# Fitting a minibinder to UPF0301 protein MS0260

How do you hold on to a surface that is both oily and charged? Our site, on UPF0301 protein MS0260 from Gammaproteobacteria, mixes hydrophobic side chains with acidic, basic and polar ones, many of them in loops. Covering the oily groups is generally favorable, but stripping water from a charge costs energy unless a partner takes its place.

Here is the target: MELQDKLLIAMPNLQDSYFSQSVIYICEHNEQGAMGLVLNQVTDLSIAELVAKLNFMMADGRHYPETYVFAGGPVSMDRGFILHTATERTFEHSYRVTDNLQLTTSEDVIETFGTPEAPEKYLVALGCATWTSGQLEKEIADNDWLVVPANNHILFDVPWAECWTAAQQLLGFQPANLVAEAGYC

And here is our starting minibinder, 91 residues long: SRRPAVRRLPDGRLEFTVQEGDDEDLDEDVEEVSEAIESYEGSAEETLEEFAEYAHASRRRARRVGGAAAERGIRRLPRLYYELALIIRRR

Predicted complex (target, then binder):
């Protein structure tokens, strides 16, 4: 079961959990577990405010997207997780999710925001979701999640408030998904 | 009348209380919590753990009551967790 680079859509049986009505992008999935970012929840912190809270090295007349920092999940809410398109620059703590997407947890990527060296597209989250070994596979087998393919449009271009609907539209145009095939769509 | 969402304990920790109320009450509760965190000078990691529980319960409350103010309130919680964690770890 290959779940890296997939979206998870929460099923109704998760209604009493942190992840009720969530859409999660899976950044990593292996024998040790999985890690993902919730994409349909935001904080009240903007990118501009985040940059301003970092040191003086970022205090100039830079232009930033008018977007919010995502509430990426309940684990490590004091840590930033930056999902972005690949760049020629090397970042200190970065993981390659796909050929064209990276997950960076070091502040050096944030220093590029508002400059020509910034990734073409990026999102920032505080906190993440994690699963231990075998946990996500069991949850999918128990119909906790529907799995759909991700794409850069849903990740970066769709506003957070529309993310749930956009992800469901990928599923809703595939009638064979009435009996979710353990999220291999 | 609104009840306090947060109080400062004699040992320097913060105590957070989730109340049942309408969506405007949740937004006001989180504002009180925000002010308390902003002035927090303690280092007790228990305060961070207690805030995490408060944040989870507040999200459940917001789903039950609904409304724009409740949603504004819960969007502040991850930012507040981050700021509280920084205060605690720097001490």

Every structure here comes from a model, and every effect on binding is predicted from those structures, not measured. At each step, a script makes an edit to the best design so far, which we call the template. Our first template is the starting design, which has no reliable placement on the target.

## 1. Arginine 60 to glutamate

With arginine 60 changed to glutamate, the predicted interface is plausibly less stable. The edit reverses a charge in the binder's second helix, but neither version docks convincingly, so we have no contacts to explain the loss. We keep arginine.

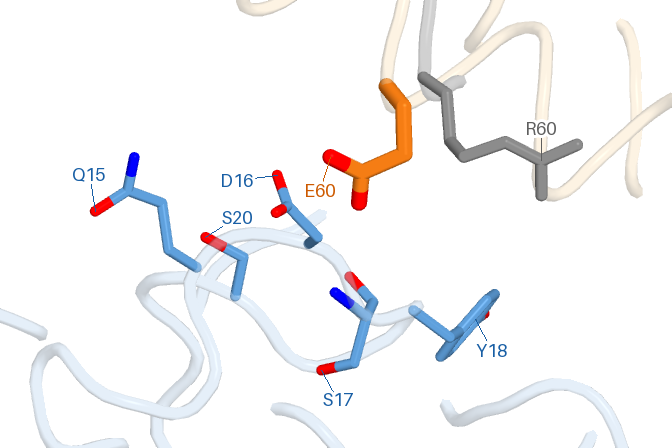
Arginine 60 to glutamate, with the old side chain in gray, the new one in orange, and target residues including Asp16, Ser17 and Tyr18 in blue. Throughout, dashed lines are the polar contacts of just the one model drawn; the discussion ignores those that don't recur across predictions.

## 2. Aspartate 23 to glutamate

On this prediction, changing aspartate 23 to glutamate would make binding stronger. This side chain in the binder's first helix keeps its charge and grows by one methylene. The design now has a credible placement, yet Glu23 makes no consistent contact with the target, so the contacts leave the gain unexplained. This becomes our template.

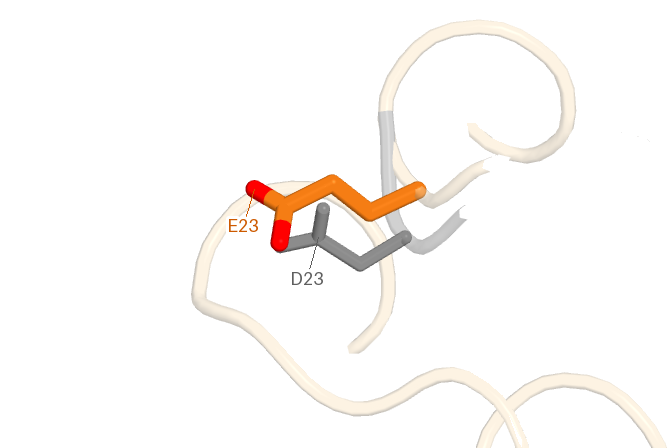
Aspartate 23 to glutamate, with no target residue near enough to draw.

## 3. Tyrosine 81 to phenylalanine

Predicted binding after changing tyrosine 81 to phenylalanine is much weaker. Tyr81, in the binder's third helix, rests against the target's Met77 and Asp78, and without its hydroxyl the binder has no dependable placement. Perhaps that polar group suits the edge of an acidic loop, although no specific hydrogen bond is seen. Tyrosine stays.

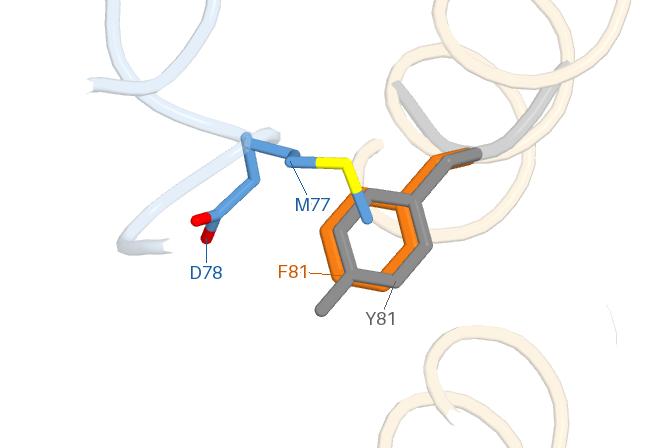
Tyrosine 81 to phenylalanine, beside target Met77 and Asp78.

## 4. Arginine 79 to isoleucine

We evaluate arginine 79 to isoleucine, and it hurts predicted binding badly. From the third helix, Arg79 lies against the target's Asp44 and Leu45 and forms a salt bridge with Asp44, though it also sits near the target's positive Lys53. Isoleucine removes both attraction and repulsion, and the docking becomes uncertain. I infer that the salt bridge is worth more than the repulsion costs. The template is unchanged.

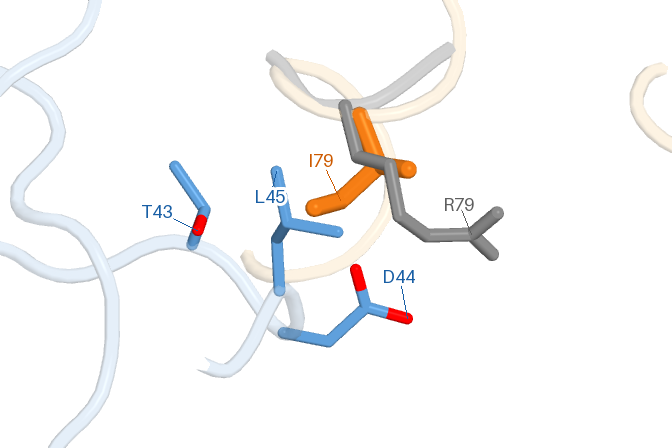
Arginine 79 to isoleucine, overlaid on the template's pose, with target Thr43, Asp44 and Leu45.

## 5. Arginine 75 to tryptophan

For arginine 75 to tryptophan, the computed call is far worse. Arg75, also in the third helix, lies along the target's Val42, Thr43 and Tyr68, and its backbone hydrogen-bonds to that of target Asp44. The variant cannot be placed reliably. A rigid indole may not fit where a flexible chain lets the backbones meet, so we keep arginine.

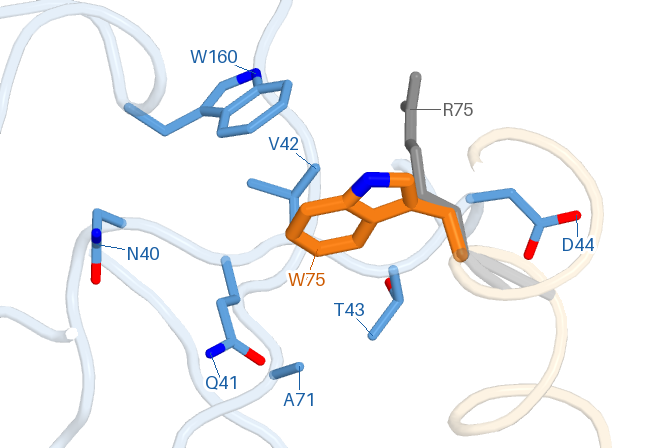
Arginine 75 to tryptophan, overlaid on the template's pose, with target residues including Val42, Thr43 and Asp44.

## 6. Arginine 91 to tyrosine

Should the binder carry arginine 91 to tyrosine, its affinity is expected to fall. Arg91 ends the chain in a loop and has no lasting contact with the target, while the tyrosine variant lacks a trustworthy placement. No lost contact accounts for this, and we drop the edit.

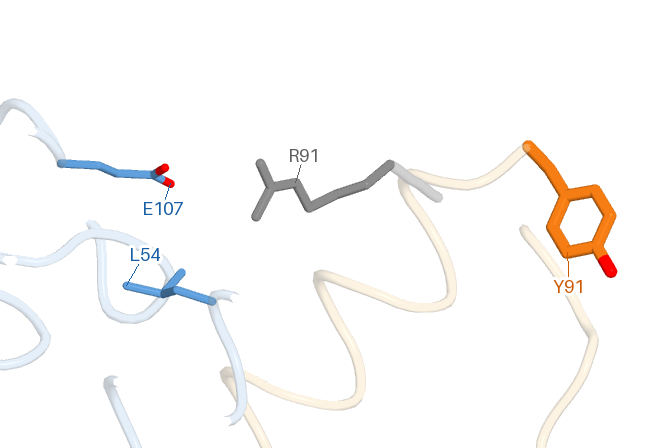
Arginine 91 to tyrosine, overlaid on the template's pose, with target Leu54 and Glu107.

## 7. Arginine 79 to histidine

With arginine 79 changed to histidine, the modelled interface is plausibly far less stable. Histidine is shorter and mostly neutral, so it probably cannot replace the salt bridge to target Asp44. No convincing complex emerges, and arginine remains.

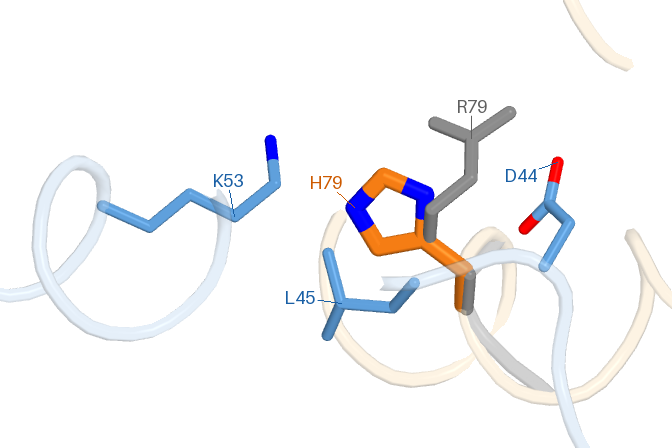
Arginine 79 to histidine, overlaid on the template's pose, with target Asp44, Leu45 and Lys53.

## 8. Tyrosine 82 to isoleucine

On this prediction, tyrosine 82 to isoleucine would make binding much weaker. Tyr82 reaches from the third helix to the target's Asp78 and Leu126, whereas the isoleucine variant has no clear docking. Being hydrophobic is apparently not enough, and a short, branched chain may lack the reach. We leave the template alone.

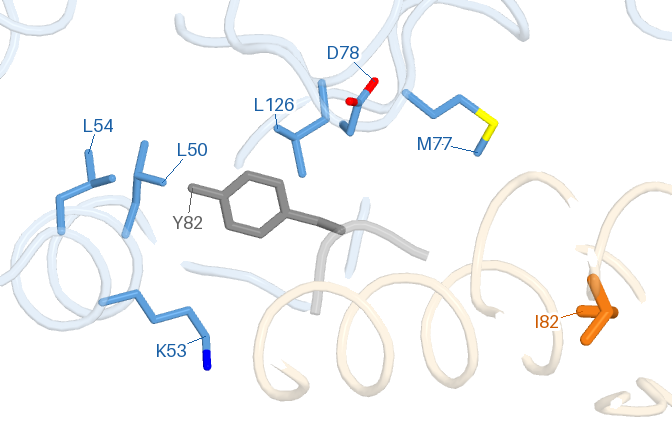
Tyrosine 82 to isoleucine, overlaid on the template's pose, with target residues including Leu50, Asp78 and Leu126.

## 9. Tyrosine 82 to tryptophan

Predicted binding after changing tyrosine 82 to tryptophan is stronger. Trp82 keeps the contacts with target Asp78 and Leu126 and adds Leu45, Leu50, Lys53 and Leu54. The larger ring seems to cover a leucine-rich patch that tyrosine only begins to reach.

Elsewhere, binder His56 loses contact with target Tyr18, and binder Arg79 is no longer close to the like charge of target Lys53, so the gain may have several ingredients. We carry Trp82 forward.

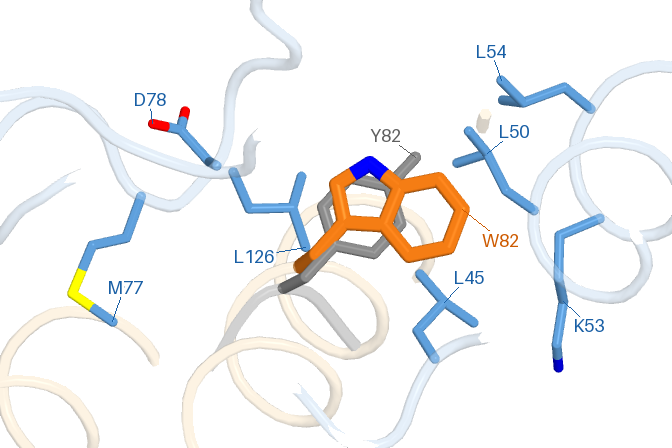
Tyrosine 82 to tryptophan, among target residues including Leu45, Leu50, Leu54 and Leu126.

## 10. Tryptophan 82 to phenylalanine

We evaluate tryptophan 82 to phenylalanine, and computed binding suffers greatly. Where the indole spans the target's leucines, the smaller ring leaves the binder's position in doubt. That suggests size and shape matter beyond simply being aromatic. Tryptophan stays.

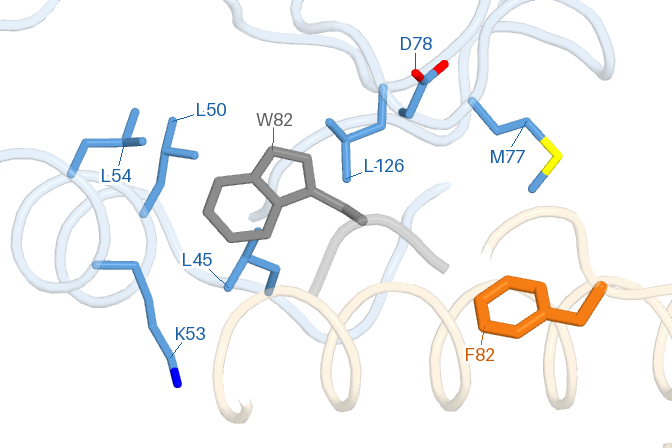
Tryptophan 82 to phenylalanine, overlaid on the template's pose, with target residues including Leu45, Leu50, Leu54 and Leu126.

## 11. Arginine 79 to histidine, alongside Trp82

For arginine 79 to histidine on the current template, the prediction is again far worse. Arg79 still pairs with target Asp44 and leans on Leu45, and histidine still gives no reliable complex. The added packing from Trp82 apparently cannot cover the loss, so we keep arginine.

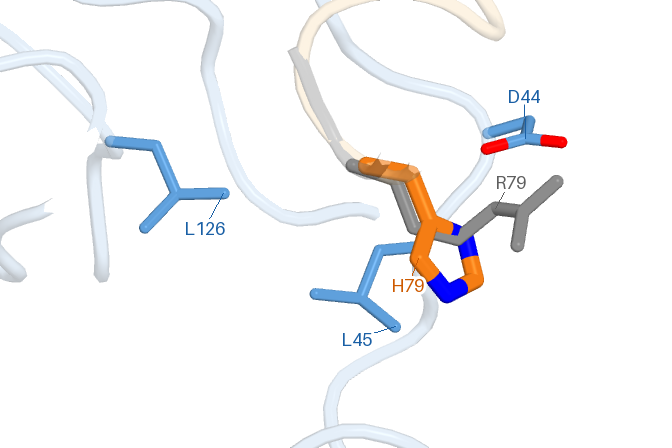
Arginine 79 to histidine, overlaid on the template's pose, with target Asp44, Leu45 and Leu126.

## 12. Alanine 55 to methionine

Should the binder carry alanine 55 to methionine, its affinity is expected to rise. Ala55, in the second helix, makes no persistent contact, but Met55 reaches the target's Met77. A longer, flexible, nonpolar chain plausibly helps bury that methionine. Met55 joins the template.

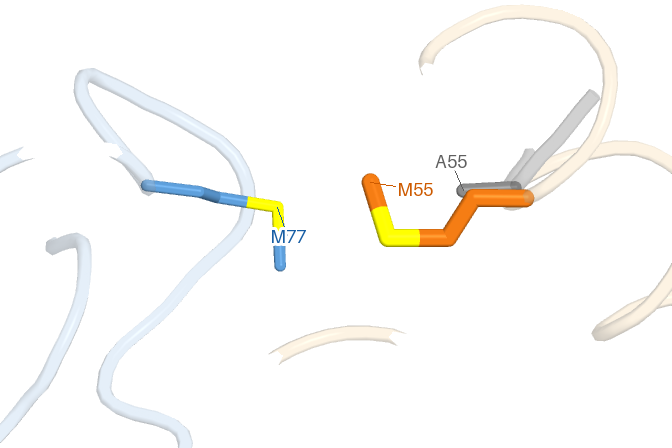
Alanine 55 to methionine, beside target Met77.

## 13. Alanine 85 to tyrosine

With alanine 85 changed to tyrosine, the predicted interface is plausibly much less stable. Ala85, in the third helix, only grazes target Asp78, and the variant has no well-defined placement. There may be too little room here for a ring. We keep alanine.

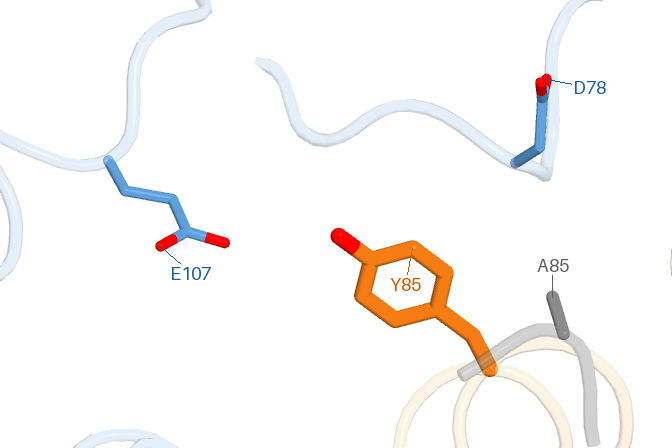
Alanine 85 to tyrosine, with target Asp78 and Glu107.

## 14. Tryptophan 82 to tyrosine

On this prediction, returning tryptophan 82 to tyrosine would make binding far weaker. We give up the indole's broad contact with the target's leucines, and the docking becomes unreliable. An earlier template does dock with tyrosine here, so reduced coverage may explain the direction of the change better than its size. Trp82 remains.

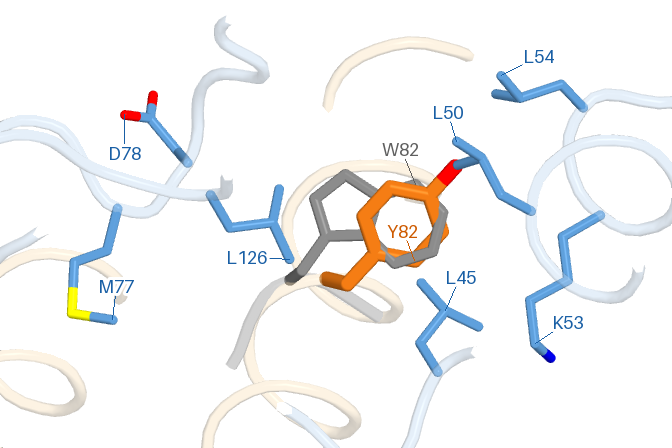
Tryptophan 82 to tyrosine, among target residues including Leu50, Leu54, Asp78 and Leu126.

## 15. Glycine 73 to alanine

Computed binding after changing glycine 73 to alanine is stronger. Neither residue holds a contact with the target. Alanine favors helices more than glycine does, so it may steady the third helix. Nearby, binder Arg75 gains packing against target Asp44, while binder Arg63 loses a hydrogen bond to the backbone of target Ser17. The benefit looks indirect, and we adopt the edit.

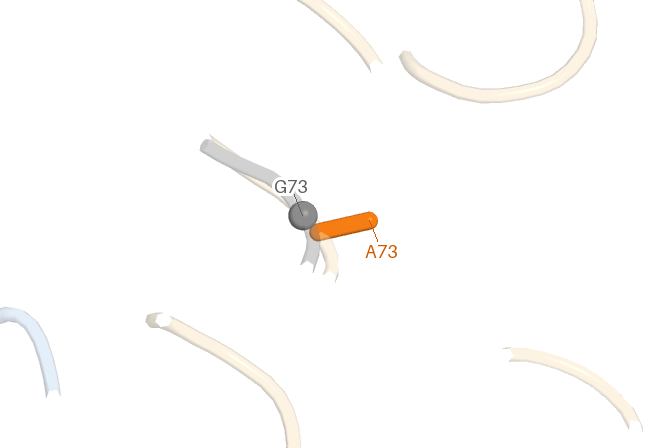
Glycine 73 to alanine, with no target residue close enough to show.

## 16. Arginine 76 to histidine

We evaluate arginine 76 to histidine, and predicted binding stays about the same. Both side chains reach from the third helix to touch target Asp44, with histidine offering a hydrogen bond in place of arginine's salt bridge.

Binder Arg59 also loses its hydrogen bond to target Gln41. Binder Arg79 loses one to the backbone of target Asp44 but escapes the like charge of target Lys53, which is close again in this template. These changes may roughly cancel, and we retain Arg76.

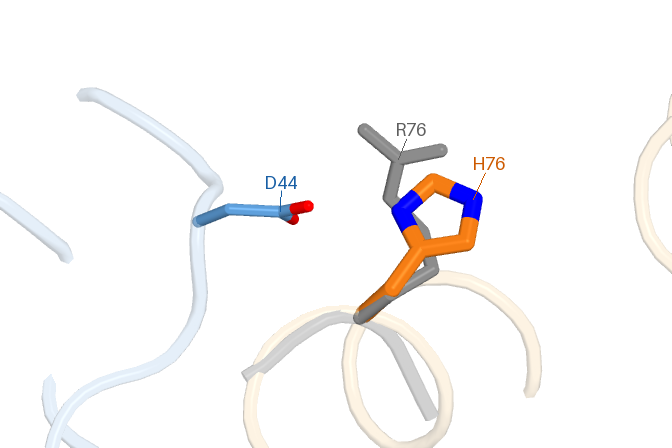
Arginine 76 to histidine, beside target Asp44.

## What this target wants

Our best design carries aspartate 23 to glutamate, alanine 55 to methionine, glycine 73 to alanine and tyrosine 82 to tryptophan. It is predicted to bind far better than the start, and its interface is modelled with confidence.

Here is its sequence: SRRPAVRRLPDGRLEFTVQEGDEEDLDEDVEEVSEAIESYEGSAEETLEEFAEYMHASRRRARRVGGAAAERAIRRLPRLYWELALIIRRR

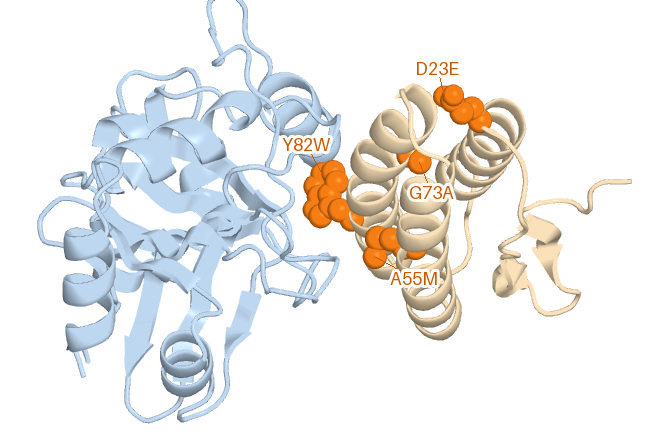
The whole final complex, with the target in pale blue, the binder in pale orange, and side chains that differ from the start as orange spheres.

The predictions favor an interface carried by the binder's third helix. They want tryptophan at 82 over the target's leucines, tyrosine at 81 against target Met77 and Asp78, and arginines at 75 and 79 along the target loop around Asp44. Position 76 accepts either arginine or histidine as a partner for that aspartate.

Around this core, binder Arg79 also pairs with target Glu49, binder Glu83 with target Lys53, and binder Arg89 with target Asp78, while the binder's Pro78 and Leu86 add packing. No step tests those contacts individually. From the second helix, Arg59 meets target Tyr18 and Gln41, and methionine is favored at 55 to reach target Met77. Away from the contacts, the predictions prefer Glu23 and Ala73.

They argue against smaller side chains at 82, losing the hydroxyl at 81, giving up the long cation at 79, and bulky rings at 75 or 85, and less strongly against glutamate at 60 or tyrosine at 91. Overall, they favor a broad aromatic ring on the oily patch, bordered by flexible, charged side chains that meet the target's opposite charges.